Sequence changes in a minibinder against TAO3

The target was the serine/threonine-protein kinase TAO3.

Target sequence: MRKGVPRDPEIADLFYKDDPEELFIGLHEIGHGSFGAVYFATNAHTNEVVAIKKMSYSGKQAHEKWQDILKEVKFLQQLRHPNTIEYKGCYLKEHTAWVSQRTSIIF

Starting binder: PDSAALSREQRKAAIFLIAILFYRDFIEIAEGIADRAGGDDAYYEQQPAGLTREDYLEIVEQLEPIIRPIDPAAAARLARLRRRLQ

Predicted starting complex, target first:
């Protein structure tokens, strides 16, 4: 069973255990589409502004949506590079995947 | 920093970062806004990001050459979107 409950340790390790609704505050939507929605938010622990992408994997095509989320998360994991690419955080809550990225905007 | 208090310039800069990182999603968002605007420039500023049509054009123009070597099909979508925003 892979939908919303990762039992495979390899899959479970892709996602942080933190509650994203408590970690990311001040969500401000900037757009949405068939994929879900993208927001700005503040990481409550680091006080950094982050980009959040939320993707639902519930409803009629939940399995297909979950597979798409896994593909994206695994791809983002491969882009993680020491000291060059900001680490992308991935979280699950209530059939929704949250993908966070630190903004590197210095202004 | 309060995310609800982000200036337009801060929002534009952050959206450009998102457009690089989530470029397929950005393209879908911007195409949808352009579709719904139907030539009404005020419509763009009414969207959650609060950006003008010219802001989206600037972002698309900067994004296109970055994406072209990575994903030519997405770059072609950006080129069409650039023309629509002009």
């Amino acid at each position: 069973m892979r939908k919303g409950v990762p039992r495979d340790p390899e899959i479970a390790d892709l996602f942080y255990k933190d509650d994203p609704e408590e970690l990311f505050i001040g969500l401000h939507e900037i757009g949405h589409g068939s994929f879900g929605a993208v927001y700005f938010a503040t990481n409550a622990h680091t006080n950094e502004v982050v980009a959040i992408k939320k993707m639902s994997y519930s409803g009629k095509q939940a399995h297909e949506k979950w597979q798409d989320i896994l593909k994206e998360v695994k791809f983002l994991q491969q882009l993680r590079h020491p000291n060059t690419i900001e680490y992308k955080g991935c979280y699950l809550k209530e059939h929704t995947a949250w993908v966070s990225q630190r903004t590197s905007i210095i202004f | 920093p309060d995310s609800a208090a982000l200036s337009r310039e801060q929002r534009k800069a952050a959206i450009f970062l998102i457009a690089i990182l989530f470029y397929r999603d950005f393209i879908e968002i911007a195409e949808g806004i352009a579709d719904r605007a139907g030539g009404d420039d005020a419509y763009y500023e009414q969207q959650p990001a609060g950006l003008t049509r010219e802001d989206y054009l600037e972002i698309v123009e900067q994004l296109e050459p970055i994406i072209r070597p990575i994903d030519p099909a997405a770059a072609a979508r950006l080129a069409r979107l650039r023309r629509r925003l002009q």

All structures and outcomes were computed rather than measured, with each change judged from a predicted interface.

Step 1. L17N replaced a leucine in the binder's first helix that lay against target loop residues T103 and I105. For binding to the target, the change was predicted to be beneficial, and this design became the reference. The asparagine kept I105, reached target I85 and hydrogen-bonded to the T103 backbone. A small polar side chain may suit a loop with backbone groups available for pairing.

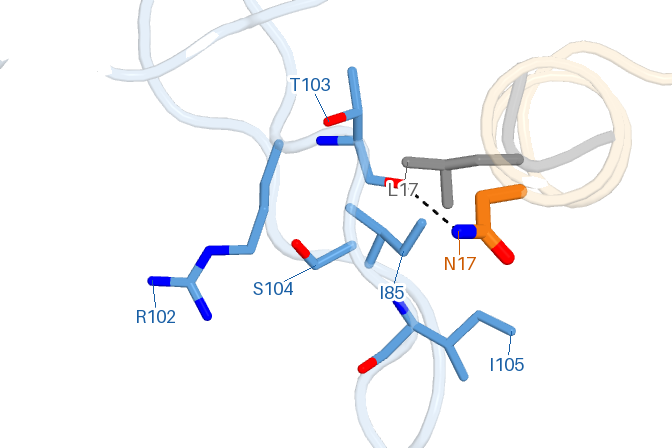
L17N near target I85, T103 and I105, with the old side chain gray, the new one orange and target residues blue. In every panel, a dashed line is a polar contact in that particular model; the text counts only contacts that most of the models share.

Step 2. D25W removed a second-helix aspartate that touched target F35 and formed a salt bridge with K53, close to the like-charged E72. With this change, the reference was matched in predicted binding and stayed in place. The tryptophan covered target I30, G31, F35 and V38 and hydrogen-bonded to the G31 backbone, perhaps making up for the lost salt bridge.

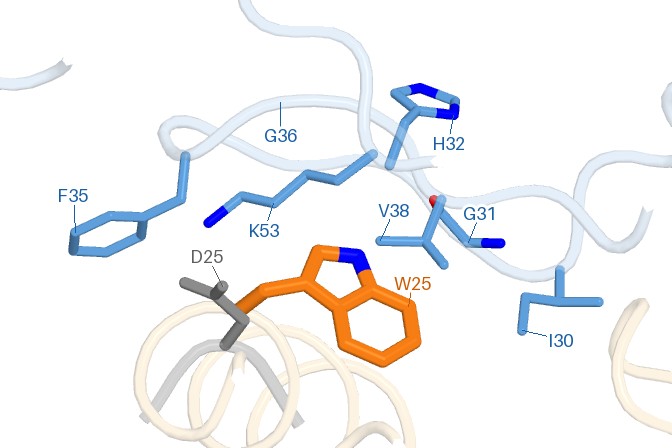
D25W with target I30, G31, F35, V38 and K53.

Step 3. S3L altered the binder's N-terminal loop, where serine touched target F40 and A41 and hydrogen-bonded to the G26 backbone. With leucine swapped in, the binder was expected to bind much like the reference, which was retained. Leucine kept F40 and A41 and added target V49, apparently an even trade of a hydrogen bond for nonpolar contact.

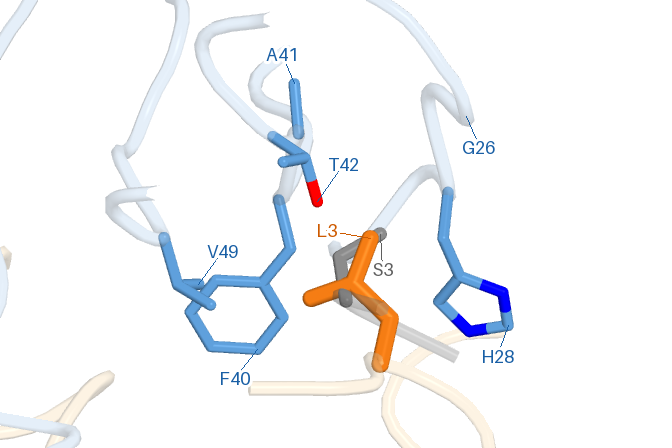
S3L with target G26, F40, A41 and V49.

Step 4. D25Y put tyrosine in place of the aspartate beside target F35 and K53. As far as predicted binding went, the change was severely detrimental and was dropped. The binder could not be placed reliably, leaving no new contacts to read. Tyrosine may have given up the salt bridge without the compensation that tryptophan found.

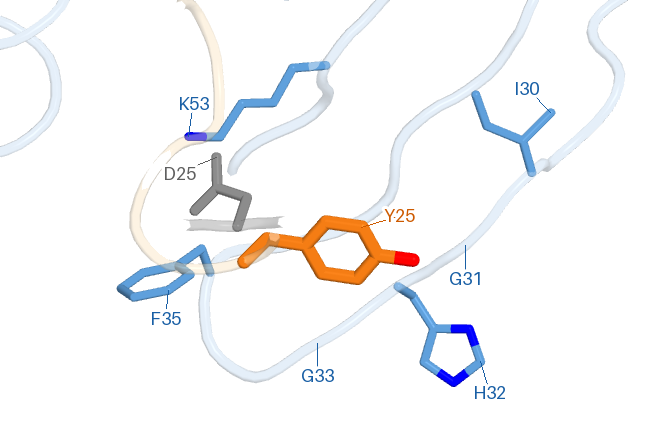
D25Y with target G31, H32, F35 and K53.

Step 5. L21Q changed a first-helix leucine that rested on target L76, L79 and Q101. For modelled binding, it was neutral and was not kept. Of those partners, glutamine retained only Q101, suggesting that contact with the target leucines contributed little.

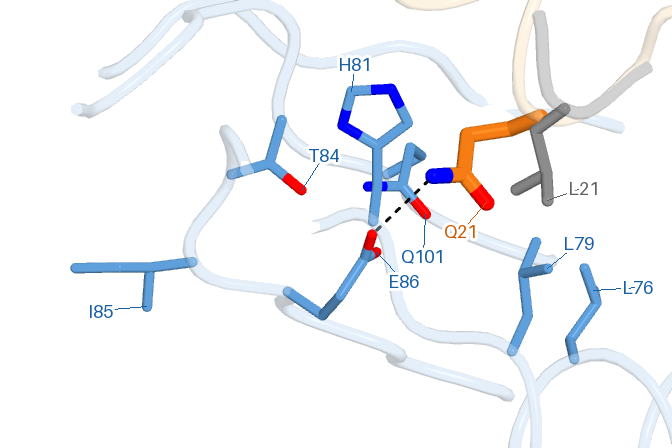
L21Q with target L76, L79 and Q101.

Step 6. I29L reshaped a second-helix side chain that met target G31, H32 and F35. When this change went ahead, the reference remained the better predicted binder. Leucine touched only G31. It branches farther from the backbone than isoleucine, and that shape probably fitted less well in this version of the binder, despite its similar hydrophobicity.

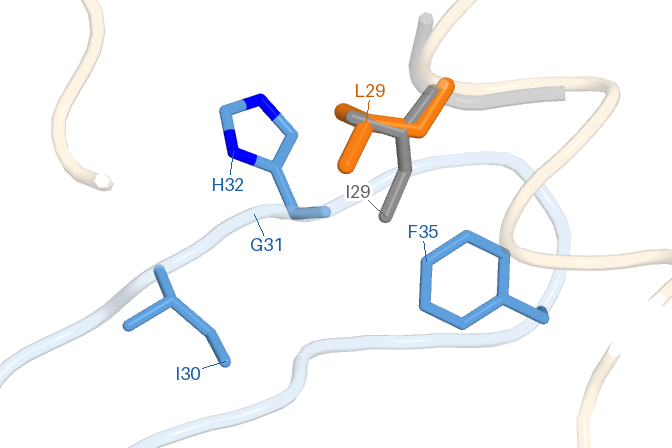
I29L with target G31, H32 and F35.

Step 7. D2S and D25F came together. Binder D2, in the N-terminal loop, only grazed target T42, while D25 met target F35 and K53. With both swapped in, the design ended up a weaker predicted binder and was set aside. No dependable arrangement of the complex emerged. An uncompensated loss of the salt bridge was plausible, but neither change could be blamed separately.

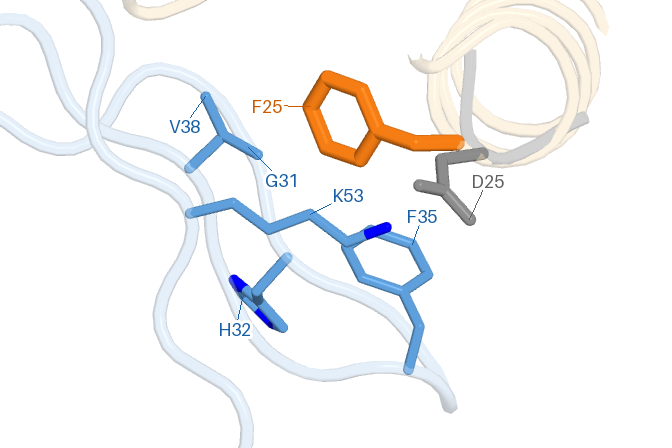
D25F with target F35, V38 and K53.

Step 8. I15V shortened a first-helix residue lying on target I30 and F40, while D25E lengthened the acid beside target F35 and K53. As far as computed binding went, the pair was beneficial, and both changes entered the reference. Valine kept only I30. Glutamate preserved the F35 contact and K53 salt bridge, added target V38 and no longer sat close to target E72. Elsewhere, binder L6, I18 and F22 gained target F107, I30 and A51, respectively. The helices may have settled more favorably, though this step could not divide the credit.

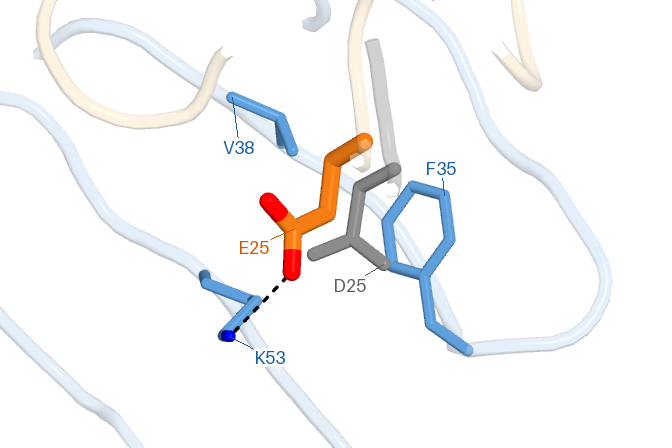
D25E with target F35, V38 and K53.

Step 9. I18Y enlarged a first-helix residue nestled among target I30, V38, F40 and A51. For binding to the target, it was predicted to be strongly detrimental and was discarded. Tyrosine lost F40 and the binder shifted, separating its V15 from target I30 and its N17 from target I105. This hydrophobic patch on the target's strands probably lacked room for the ring.

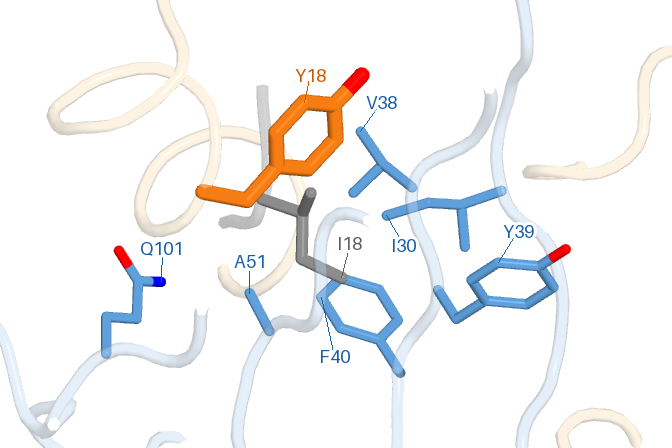
I18Y with target I30, V38, F40 and A51.

Step 10. E25D restored the shorter acid where glutamate touched target F35, V38 and K53. With this change made, the reference was equalled in modelled binding, so E25 stayed. Aspartate kept F35 and the salt bridge but lost V38 and lay near target E72, which now paired with binder R24. Either acid seemed adequate, hinting that I15V had contributed to the gain in step 8.

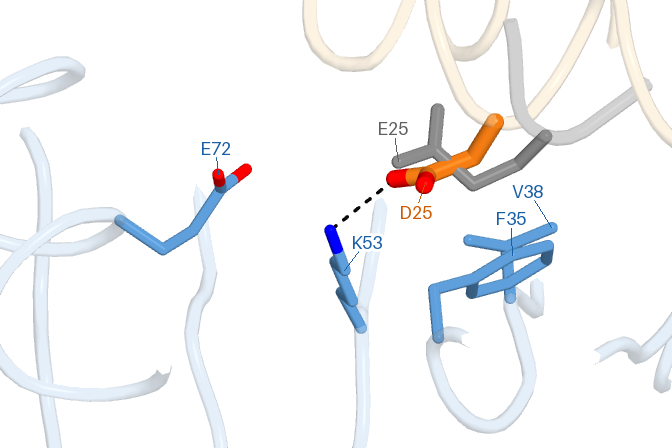
E25D with target F35, V38, K53 and E72.

Step 11. F22E introduced a charge in the loop following the binder's first helix, where phenylalanine pressed against target V38, A51, I52 and K53. With glutamate swapped in, predicted binding ended up far weaker, and F22 was retained. The placement of the binder was too uncertain to interpret. Burying a carboxylate on a largely nonpolar surface was probably costly, even with a lysine nearby.

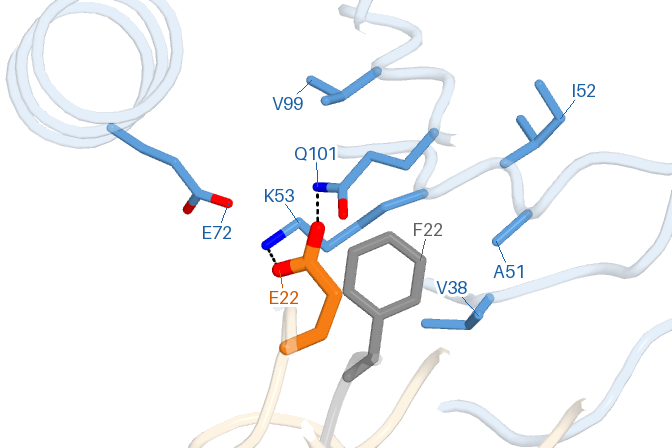
F22E with target V38, A51, I52 and K53.

Step 12. L6M and I29S were combined. Binder L6, in the N-terminal loop, touched target F40 and F107, and binder I29 met target G31, H32 and F35. As far as expected binding went, the pair was highly detrimental and was rejected. Methionine kept only F40, while serine touched G31 and hydrogen-bonded to the H32 backbone. Lost nonpolar contact likely outweighed that bond, although each change's share was unknown.

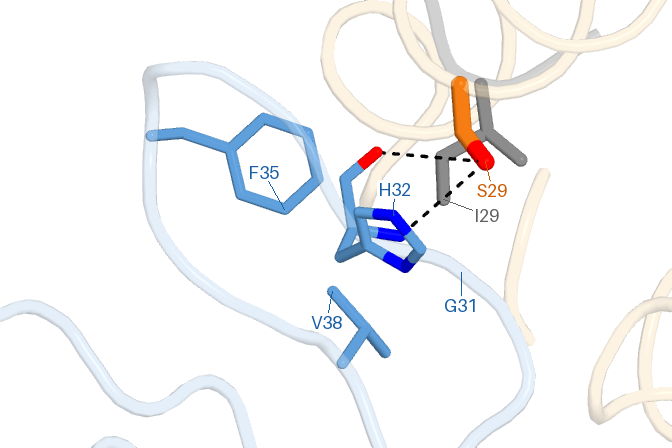
I29S with target G31, H32, F35 and V38.

Step 13. E25M removed the acid that lay against target F35 and V38 and paired with K53. For computed binding, the change was very detrimental and was not kept. The prediction gave no trustworthy view of the contacts. Methionine has roughly glutamate's reach but no charge, so it may have lost the salt bridge while offering too little in return.

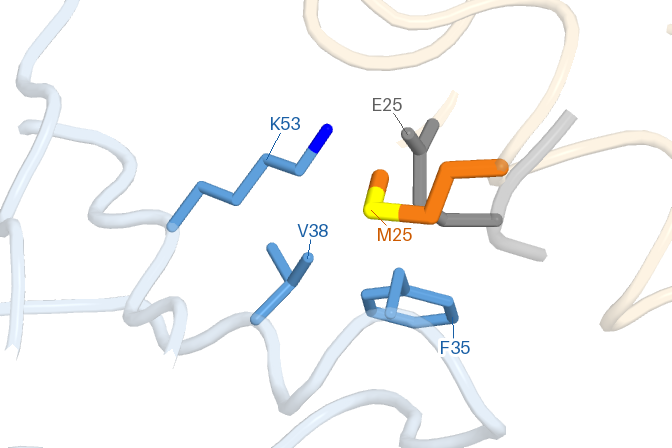
E25M with target F35, V38 and K53.

Step 14. L6F and V15F placed rings where binder L6 touched target F40 and F107 and binder V15 touched target I30. Once both went ahead, the reference remained by far the better predicted binder. The ring at position 6 kept only F107, and that at 15 still met I30. Losing F40 may have mattered, but the contacts did not explain so large a drop or single out either change.

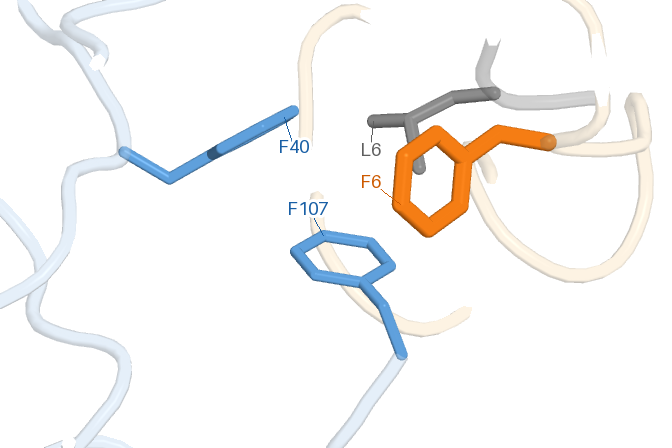
L6F with target F40 and F107.

Step 15. S3Y replaced a loop serine that by now only brushed target G26 and H28. With tyrosine swapped in, the design ended up a stronger predicted binder and became the reference. The ring lay across target H28, I30 and F40, while target Q101 gained contact with binder F22 and a hydrogen bond to the backbone of binder L21. A broad aromatic group probably covered this strand surface better than leucine had in step 3, though the surrounding sequence also differed.

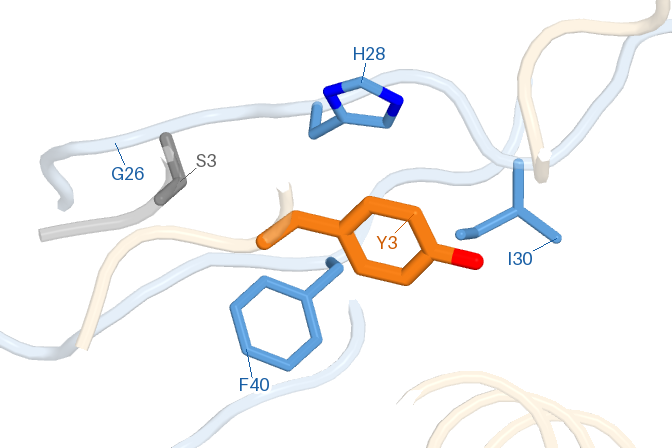
S3Y with target G26, H28, I30 and F40.

Step 16. P1M changed the binder's first residue, which leaned on target F107. As far as modelled binding went, it was neutral, and proline stayed. Methionine kept F107, added target F40 and formed a hydrogen bond from its backbone to target T42. Such contacts may be worth little at a mobile chain end.

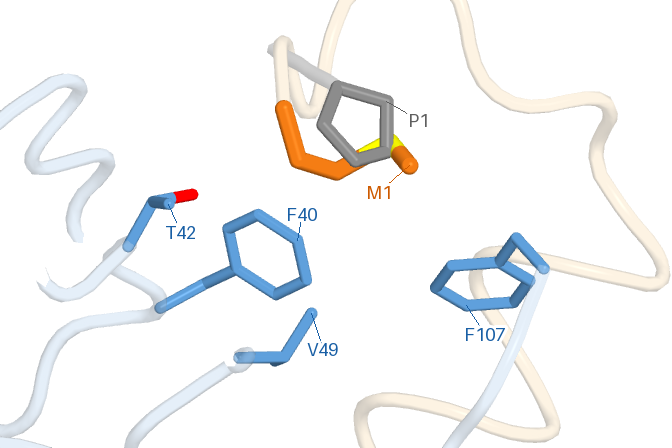
P1M with target F40, T42 and F107.

Step 17. I29L was tried on the updated reference, where isoleucine touched target G31, H32, F35 and V38. With the change in place, the reference was matched in predicted binding and was left as it stood. Leucine again reached only G31, so its contacts did not explain why it fared differently from step 6. The changes adopted in between may have made this position more tolerant.

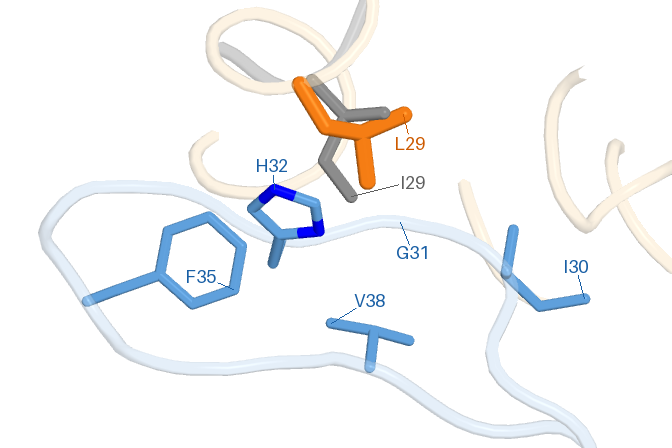
I29L with target G31, H32, F35 and V38.

Step 18. Q10M replaced a first-helix glutamine resting on target F107. With methionine swapped in, the binder was expected to bind just like the reference, and the change was not adopted. The same F107 contact persisted, suggesting that polar and nonpolar side chains of this length served equally well.

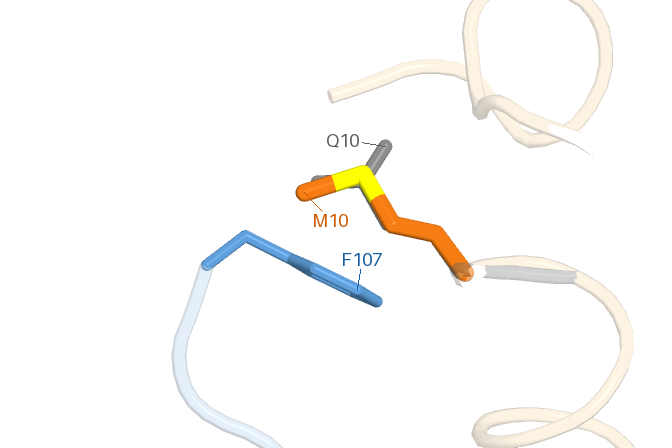
Q10M with target F107.

Step 19. D2R and L21F were made together. Binder D2 lay at the fringe of target G26 and F40, while binder L21 touched target Q101 and T103 and hydrogen-bonded to Q101 through its backbone. For predicted binding, the pair was neutral and was not carried forward. Arginine scarcely reached F40, phenylalanine kept the Q101 contact without the hydrogen bond, and the backbone of binder P1 bonded to target T42. Small gains and losses may have cancelled.

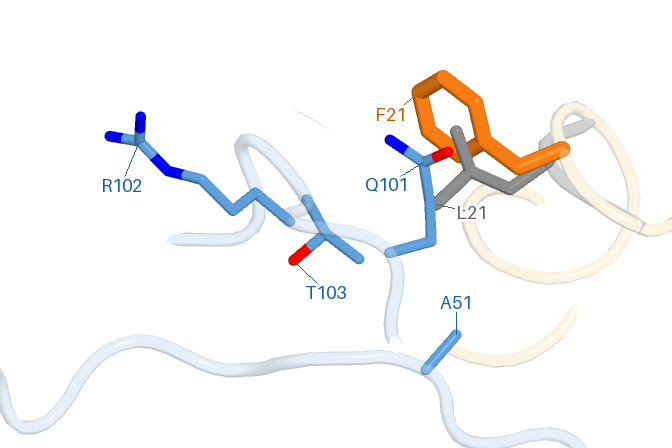
L21F with target A51, Q101 and T103.

The best design overall was the reference from step 15, carrying S3Y, I15V, L17N and D25E. It was predicted to bind far better than the starting design, and its interface was modelled with confidence.

Final binder: PDYAALSREQRKAAVFNIAILFYREFIEIAEGIADRAGGDDAYYEQQPAGLTREDYLEIVEQLEPIIRPIDPAAAARLARLRRRLQ

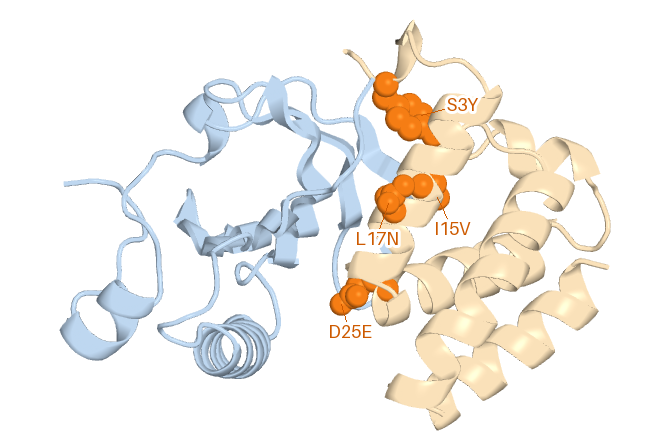
The final complex, with the target pale blue, the binder pale orange and side chains that differ from the start as orange spheres.

The predictions favored a binder that covered the target's hydrophobic strand surface around I30, V38, F40 and A51 with well-fitted side chains. Binder position 18 did best with isoleucine rather than a bulky ring, and position 22 with phenylalanine rather than an acid. Around them, the favored design had tyrosine at 3, leucine at 6 and a compact valine at 15. Asparagine was preferred to leucine at 17, beside target I105, although its hydrogen bond to target T103 did not persist in the final model.

In the second helix, the predictions favored an acid at 25 to pair with target K53, with tryptophan the only uncharged replacement that held level. Isoleucine was the safest choice at 29, against target G31, H32 and F35. Binder E28 hydrogen-bonded to target S34 but was never varied, while positions 1, 10 and 21 tolerated substitution without gain. The changes to avoid were tyrosine at 18, glutamate at 22, and tyrosine or methionine at 25, along with the pairs D2S with D25F, L6M with I29S, and L6F with V15F.